Q: The target is a PASTA domain-containing protein from Streptomyces: MMKRILTTSFLVLSCLVPAAPAQADGPERMPQVAGQGLVAAYRALNFDTSVQLRDGRGAGRHVLWPASWKVCSQSPEAAAPLQGRHATLTVVKTHEACPA

The starting binder is an antibody Fv: VH: EVQLVESGGGLVKPGGSLRLSCAASGFTFSNYIMHWVRQTPEKRLEWVATIGTKGDEIYFPDSVKGRFTISRDNAKNSLYLQMNSLRAEDTAVYYCARDSSSSRWGTDIRMDVWGQGTTVTVSS VL: DIVMTQTPLSLSVTPGQPASISCKSSQRLVSNKDFNFLNWYLQKPGQSPQLLIYYNSKRASGVPDRFSGSGSGTDFTLKISRVEAEDVGVYYCMQQLQEPITFGGGTKVEIK

Predicted starting complex, target first:
């Protein structure tokens, strides 16, 4: 009976779909922003307002005029998954030396 | 309830000096970056000064740099602008403004609370 | 310095009609479409300036949704979808990208 063959093919296709293709893309990954200006870093991070800044001089300065600042280091490292995490950038003014 | 009140404006001759004060209430003054902004008789707004929360990180435009100084007394919830070598073009209403820099990413200048202003007239 | 140029200088609007105010910067204020280093302030008659819009697109606390910002790069627009009597005053754009902070020359909105 050809009806059993069609039903079997349909069931086999259903059984051969392991975990459905994830609707989620892989985790969003941290871009390489250390060594860049802060505005370029913000663009690379899609202006995510959860990004945290730390003053690389340790003085707790607020970052005013982002074009005057640069990124010394980042957490997490480039290519690390960002899903469920906040990026942290250590920043100084563009004329300042990054901390050791 | 959040409030800023400027004082110390007046009439002064060119080359003279004035000291403006800004009294803050209804918020934790020491947590906020503060600005001075002036409004000319032509109704243009001009940024005049910025001071960090600890009285550090002081900034001025070139038009007033070297003539104006900014300070704060966090124990008295007070902001000050010392204006020296005044010129006719310094004639304006002077506002103090609070920056709403509560954001952790720290790049937004939002002057969310302004005082009512104090008038400075520099005239012969 | 970044020069901010506003047009028109003044605008007369029938209540309930839309209004648009242009602000052009002499340099890019760097962003994507929905985030720019540009603020709008409103100064109502006899009052101090008040924050209206920040990052070009975000309304300050208590600002009605008839106010919206659009544009990017060097060309920005403040729109009022239906002007009300309480919207009269002078509107100023301000760039926060780089020192010194600079404002546009202002646009006066009146009701006719």

How does it sit on the target?

A: All structures and binding effects described here come from computational prediction, not from laboratory measurement. Binder residues carry H: or L: for the heavy or light chain, target residues have no prefix, and numbering is sequential along each chain.

Target W65 is surrounded by H:W47, H:Y59, H:I109, L:E99 and L:I101. CDR-H3 lies against Y42 and V63, CDR-L1 covers V39 and F47, and H:E57 forms salt bridges with R61 and K93.

Q: What does L:F37S/L:L97G do?

A: It underperforms the starting design in silico and is dropped. Originally, L:F37 in CDR-L1 rests against F47 and P66, while L:L97 in CDR-L3 touches A67 and shares a backbone hydrogen bond with it. The variant cannot be placed reliably, so its contacts are unknown. Losing hydrophobic bulk is a plausible cause, but neither change is isolated.

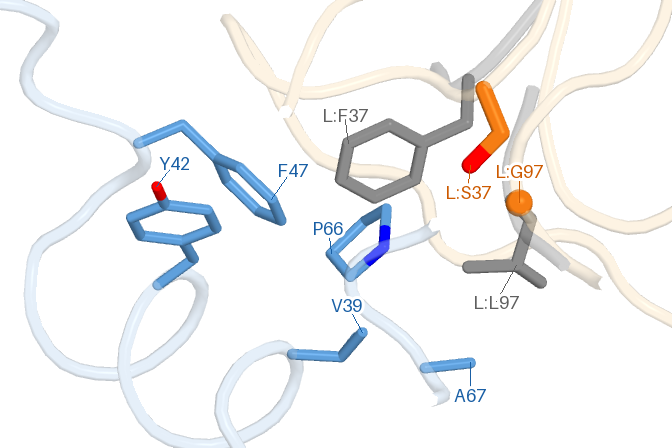
L:F37S/L:L97G is overlaid on the earlier pose near F47, P66 and A67, with old side chains gray, new ones orange and target residues blue. Dashes in these pictures mark polar contacts in a single prediction; only those that persist from model to model count as bonds in the text.

Q: How about H:K54Y, in CDR-H2?

A: Predicted binding is essentially unchanged, and lysine stays. It donates a hydrogen bond to the backbone of A59, whereas tyrosine finds no lasting partner. That bond may contribute little, or a new one between H:E57 and H62 may compensate.

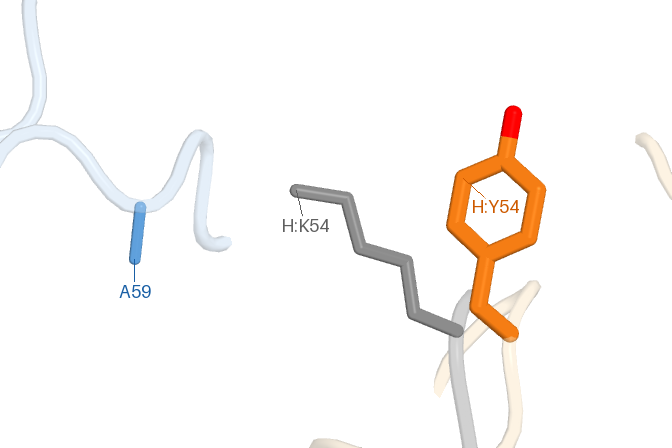
H:K54Y is shown beside target A59.

Q: And H:R104F, in CDR-H3?

A: The modelled interaction gets much stronger, making this the best design so far. Arginine only grazes V51, Q52 and L53, while phenylalanine settles against T49. Elsewhere, H:W105 gains a hydrogen bond to the D48 backbone, and H:T53 and H:E57 engage H62. A rigid nonpolar ring probably suits this spot better than a flexible cation with no acidic partner.

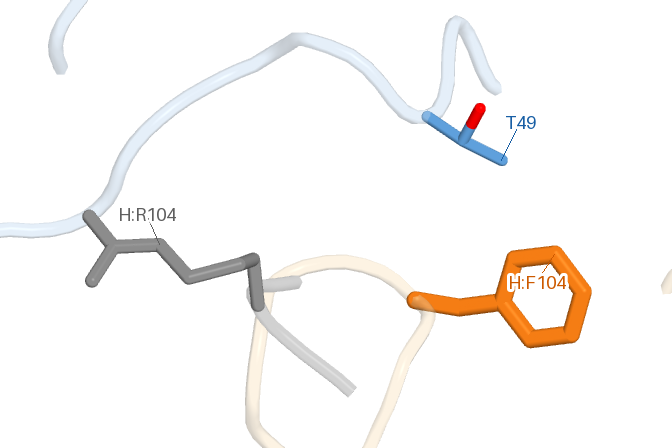
H:R104F appears near T49, with the old binder overlaid on the new pose.

Q: What comes of adding H:S102P/L:I101T?

A: Predicted binding is improved, and both changes are carried forward. In CDR-H3, proline reaches H62, where serine has no stable contact. In CDR-L3, threonine replaces isoleucine's nonpolar contact with W65 by a hydrogen bond. H:T50 also meets L64, although H:T53 and H:E57 let go of H62. Proline may stiffen its loop, and a hydroxyl can pair with tryptophan's ring NH, but this variant cannot divide the credit.

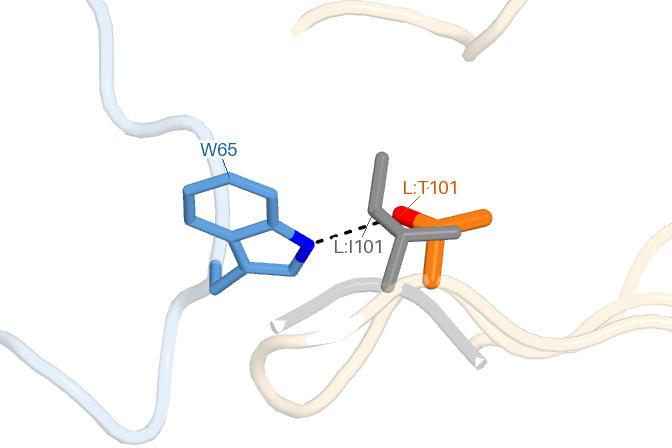
L:I101T is shown with target W65.

Q: How does H:F104A/H:G106D/H:R110L fare?

A: These CDR-H3 changes are predicted to diminish binding and are not kept. Alanine only brushes T49, and aspartate, like the glycine it replaces, hardly reaches the target. Leucine loses both arginine's packing against L64 and its hydrogen bond to that residue's backbone. The pose also shifts, so the cost may be spread over several positions.

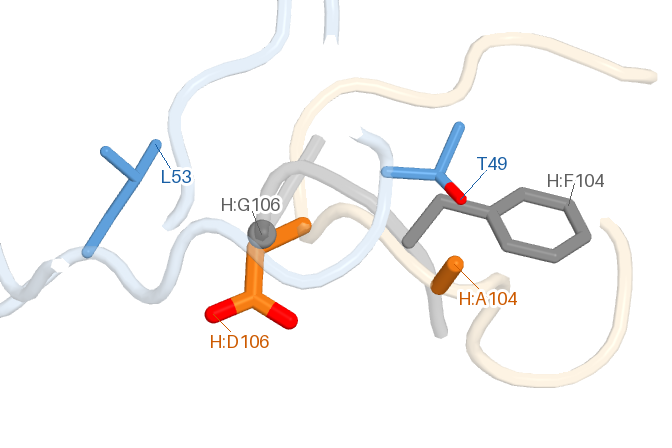
H:F104A and H:G106D are drawn with T49 and L53.

Q: What about H:F104P alone?

A: The modelled interaction gets weaker, so phenylalanine stays. Proline still touches T49, but the binder shifts: H:I33 and H:T50 leave L64, and H:K54 loses its bond to A59, while H:E57 gains contact with H62. Proline's restricted backbone may fit this arrangement of the loop poorly.

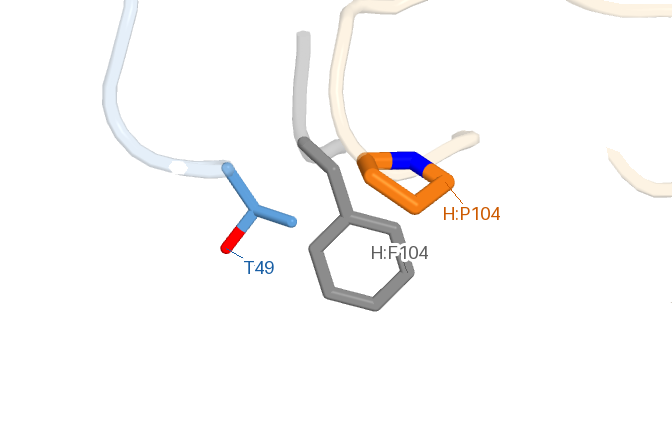
H:F104P is shown next to T49.

Q: What happens with H:G106K/H:T107L/L:N36A?

A: This variant outperforms the best design so far in silico and takes its place. Lysine lies against S50, where glycine offers almost no contact. Leucine trades threonine's hydrogen bond to Y42 for packing against Y42 and V63, a reasonable match for that aromatic and aliphatic patch. Neither L:N36 nor L:A36 in CDR-L1 holds a target contact.

The neighbours rearrange too. H:W105 pairs its backbone with strand residue L53 and leans on R54, H:F104 moves from T49 to H62 as H:P102 leaves it, and L:Y55 takes up T49. The heavy-chain changes look the likelier cause, though none is tested alone.

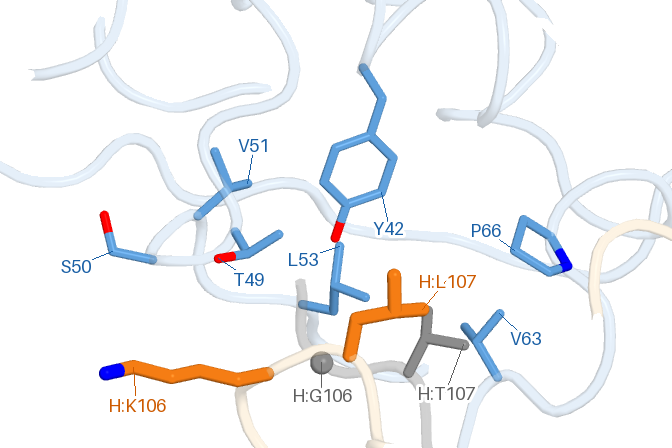
H:G106K and H:T107L appear among target residues including Y42, S50 and V63.

Q: From there, what does H:I33V/H:F104P/H:W105Y do?

A: Predicted binding stays about level, and the variant is not adopted. Valine in CDR-H1 keeps isoleucine's contacts with H62 and L64, and proline touches G60 as well as H62. Tyrosine gives up Q52 but preserves the R54 contact and the backbone bond to L53, which needs no particular side chain.

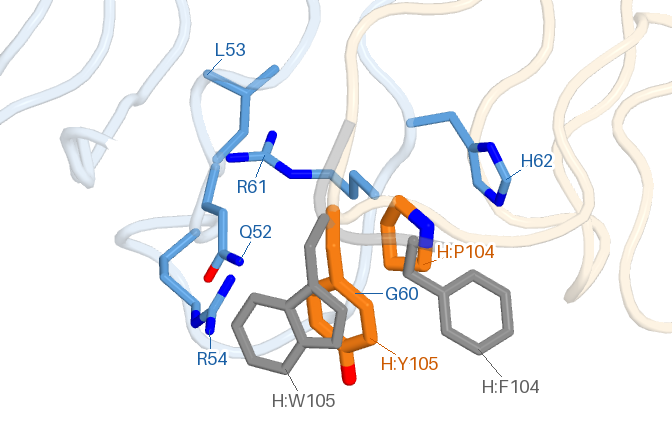
H:F104P and H:W105Y are shown near Q52, L53, R54, G60 and H62.

Q: And L:V30P, in CDR-L1?

A: It performs about equally in silico, so valine remains. Both residues sit against V39 and F47, suggesting that either compact nonpolar side chain can cover this patch.

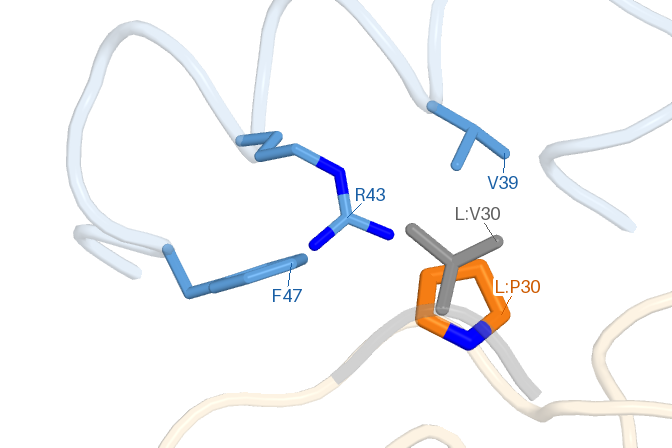
L:V30P is drawn with V39, R43 and F47.

Q: What does H:I33V/H:F104P give on its own?

A: Predicted binding is effectively unchanged, and neither change is kept. Valine again touches H62 and L64, and proline G60 and H62. The contrast with the earlier H:F104P variant may reflect context: this position now faces H62 instead of T49, and the rearranged loop seems to accommodate proline.

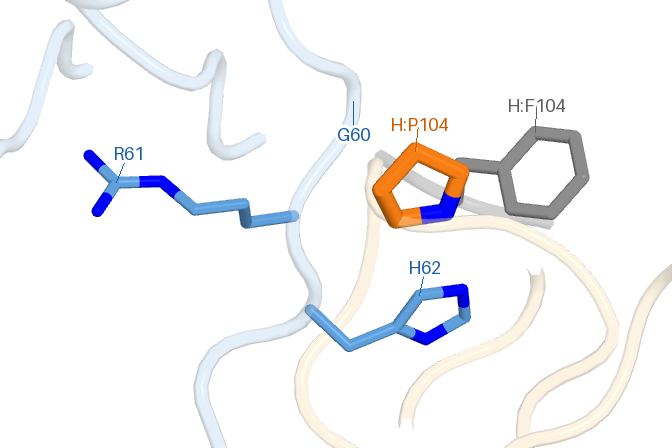
H:F104P appears beside G60, R61 and H62.

Q: How about H:D108P/H:I109V, in CDR-H3?

A: The modelled interaction is about as strong as before, so the best design so far stands. Aspartate touches and hydrogen-bonds to H62, whereas proline merely skims V63. Neither H:I109 nor H:V109 has a steady partner. The H62 bond appears dispensable, unless new packing, such as H:L107 against P66, offsets its loss.

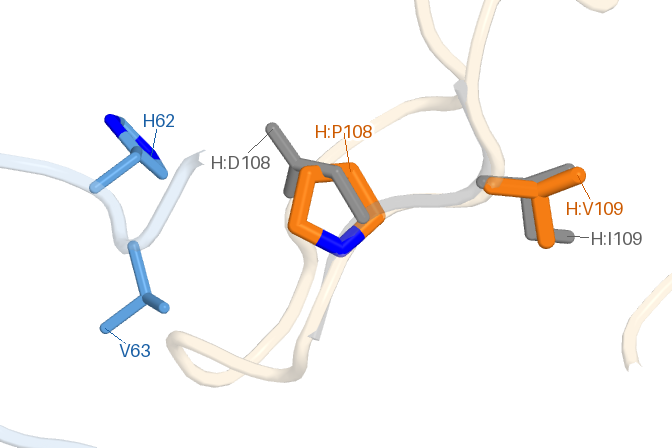
H:D108P/H:I109V is shown with H62 and V63.

Q: What is the effect of L:F35T?

A: Predicted binding is reduced, and the change is discarded. This CDR-L1 phenylalanine spans F47 and T49, while threonine reaches only F47. L:Y55 also loses T49. The ring's breadth probably matters, since a new hydrogen bond from L:N32 to N46 and extra packing by L:F37 do not make up the difference.

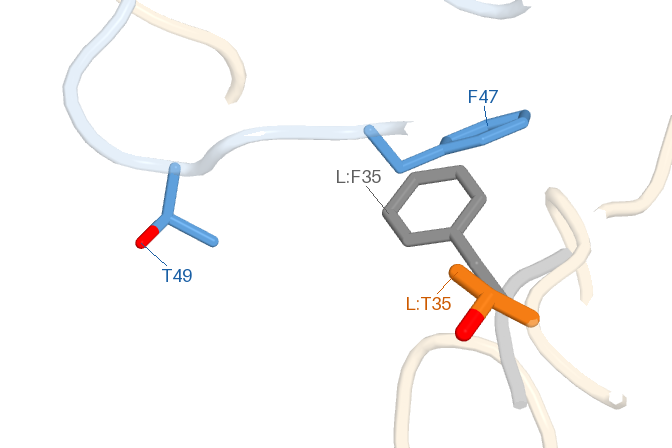
L:F35T is drawn beside F47 and T49.

Q: And L:N32S/L:Y55R?

A: The pair underperforms in silico and is left behind. Serine in CDR-L1 still touches F47, and arginine in CDR-L2 still touches T49. The losses lie elsewhere, as L:F35 leaves T49 and H:D108 leaves H62. The cost may therefore be indirect, and it cannot be assigned to either change.

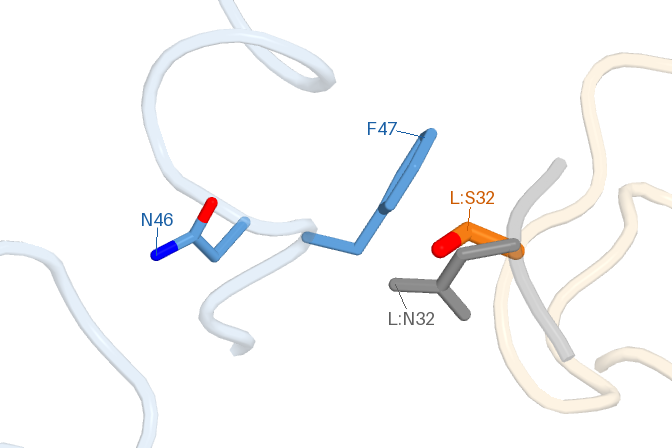
L:N32S is shown near N46 and F47.

Q: What does L:K58S do, in CDR-L2?

A: It makes no appreciable difference to predicted binding, and lysine is retained. Lysine scarcely reaches T49 and serine makes no consistent contact, as might be expected at the rim of an interface.

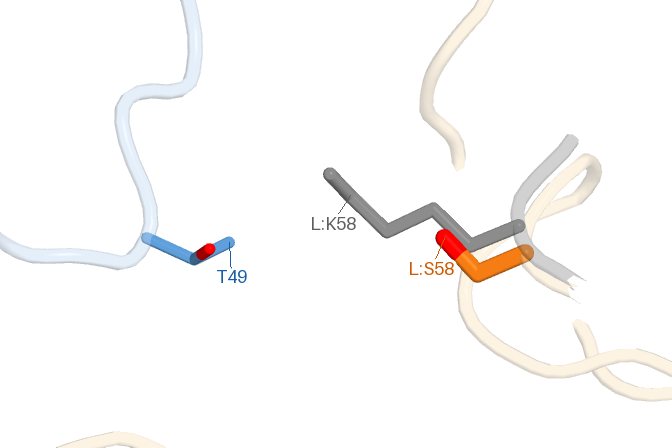
L:K58S appears with target T49.

Q: How does L:F37Y fare?

A: It is predicted to diminish binding, so phenylalanine stays. Both rings rest on P66, and the contacts do not explain the result. One possibility is that the added hydroxyl sits in nonpolar surroundings without a hydrogen-bond partner.

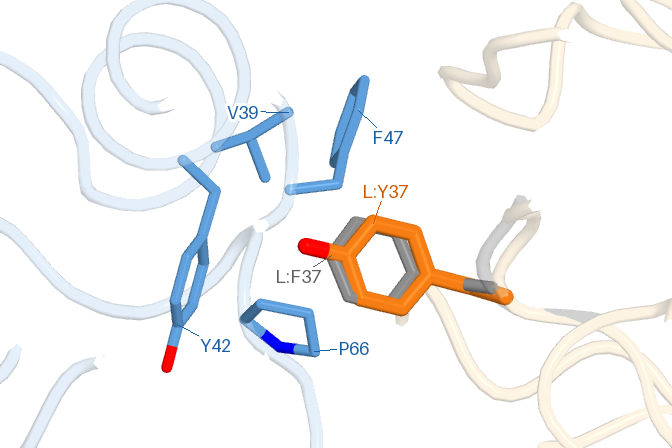
L:F37Y is shown among V39, Y42, F47 and P66.

Q: What about combining H:W105Y/L:V30P?

A: Predicted binding holds roughly steady, and the pair is not carried forward. Tyrosine again keeps the L53 backbone bond and the R54 contact while losing Q52, and proline covers V39 and F47 as valine does. H:D108 releases H62, perhaps balanced by H:L107 meeting P66 and H:I109 meeting L64.

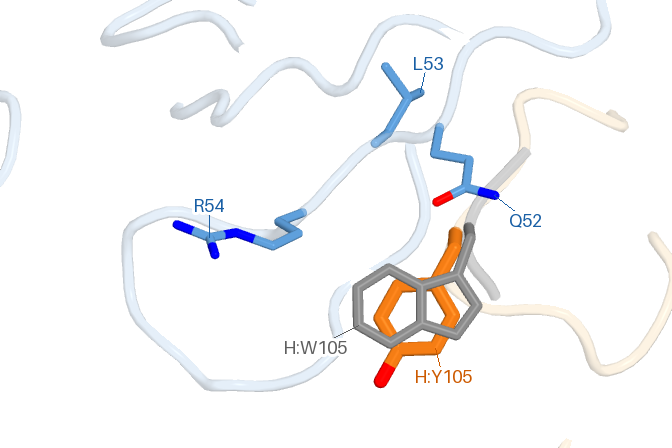
H:W105Y is drawn with Q52, L53 and R54.

Q: And L:T101L?

A: The modelled interaction gets much weaker, and threonine is kept. Leucine touches W65 but cannot hydrogen-bond to it through its side chain. Hydrogen bonds also disappear from H:K54 to A59, H:W105 to L53 and H:D108 to H62. A small polar residue here may help seat the whole binder, which also fits the earlier gain when threonine replaces isoleucine alongside H:S102P.

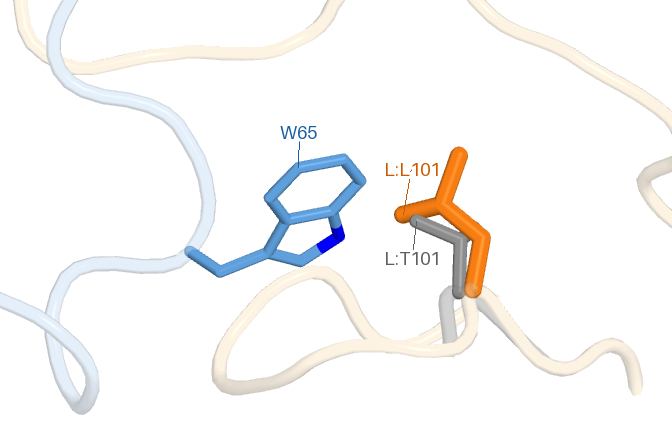
L:T101L is shown beside W65.

Q: Which design comes out best overall?

A: The one carrying H:S102P/H:R104F/H:G106K/H:T107L and L:N36A/L:I101T. It far outperforms the starting design in silico, and its interface is predicted with confidence.

Its sequence is: VH: EVQLVESGGGLVKPGGSLRLSCAASGFTFSNYIMHWVRQTPEKRLEWVATIGTKGDEIYFPDSVKGRFTISRDNAKNSLYLQMNSLRAEDTAVYYCARDSSPSFWKLDIRMDVWGQGTTVTVSS VL: DIVMTQTPLSLSVTPGQPASISCKSSQRLVSNKDFAFLNWYLQKPGQSPQLLIYYNSKRASGVPDRFSGSGSGTDFTLKISRVEAEDVGVYYCMQQLQEPTTFGGGTKVEIK

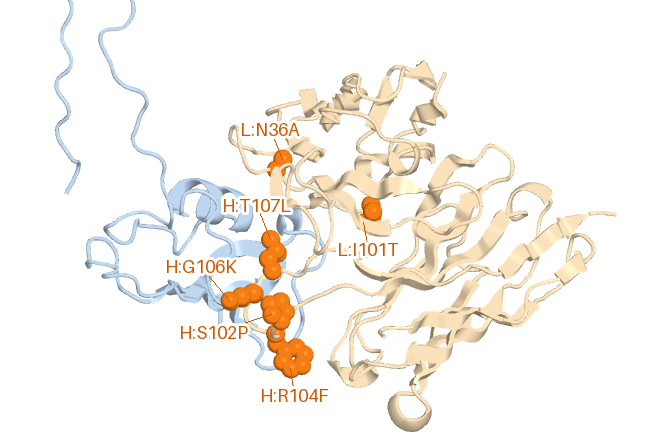
The whole final complex has the target in pale blue, the binder in pale orange and the side chains that differ from the start as orange spheres.

Q: What does this target want from a binder?

A: The predictions favor enclosing W65 with H:W47, H:Y59 and L:E99, together with a small hydrogen-bonding side chain, L:T101. Beside it, L64 is covered by H:I33, H:T50 and H:R110, and H:E57 pairs with K93, although their individual contributions are untested.

In CDR-H3, they favor a nonpolar residue such as H:F104 over arginine, and an aromatic at H:W105, where tyrosine also serves, with its backbone paired to L53. H:L107 against Y42 and V63 and H:K106 against S50 are favored as part of a group. On the light chain, they favor phenylalanines: L:F35 over F47 and T49, and L:F37 on P66.

There appears to be some freedom at H:K54, H:D108, L:V30 and L:K58. The changes to avoid are leucine in place of L:T101, shrinking L:F35 to threonine, adding a hydroxyl to L:F37, and stripping several contacting side chains at once. Proline in place of H:F104 calls for care, as the predictions tolerate it only once that position faces H62.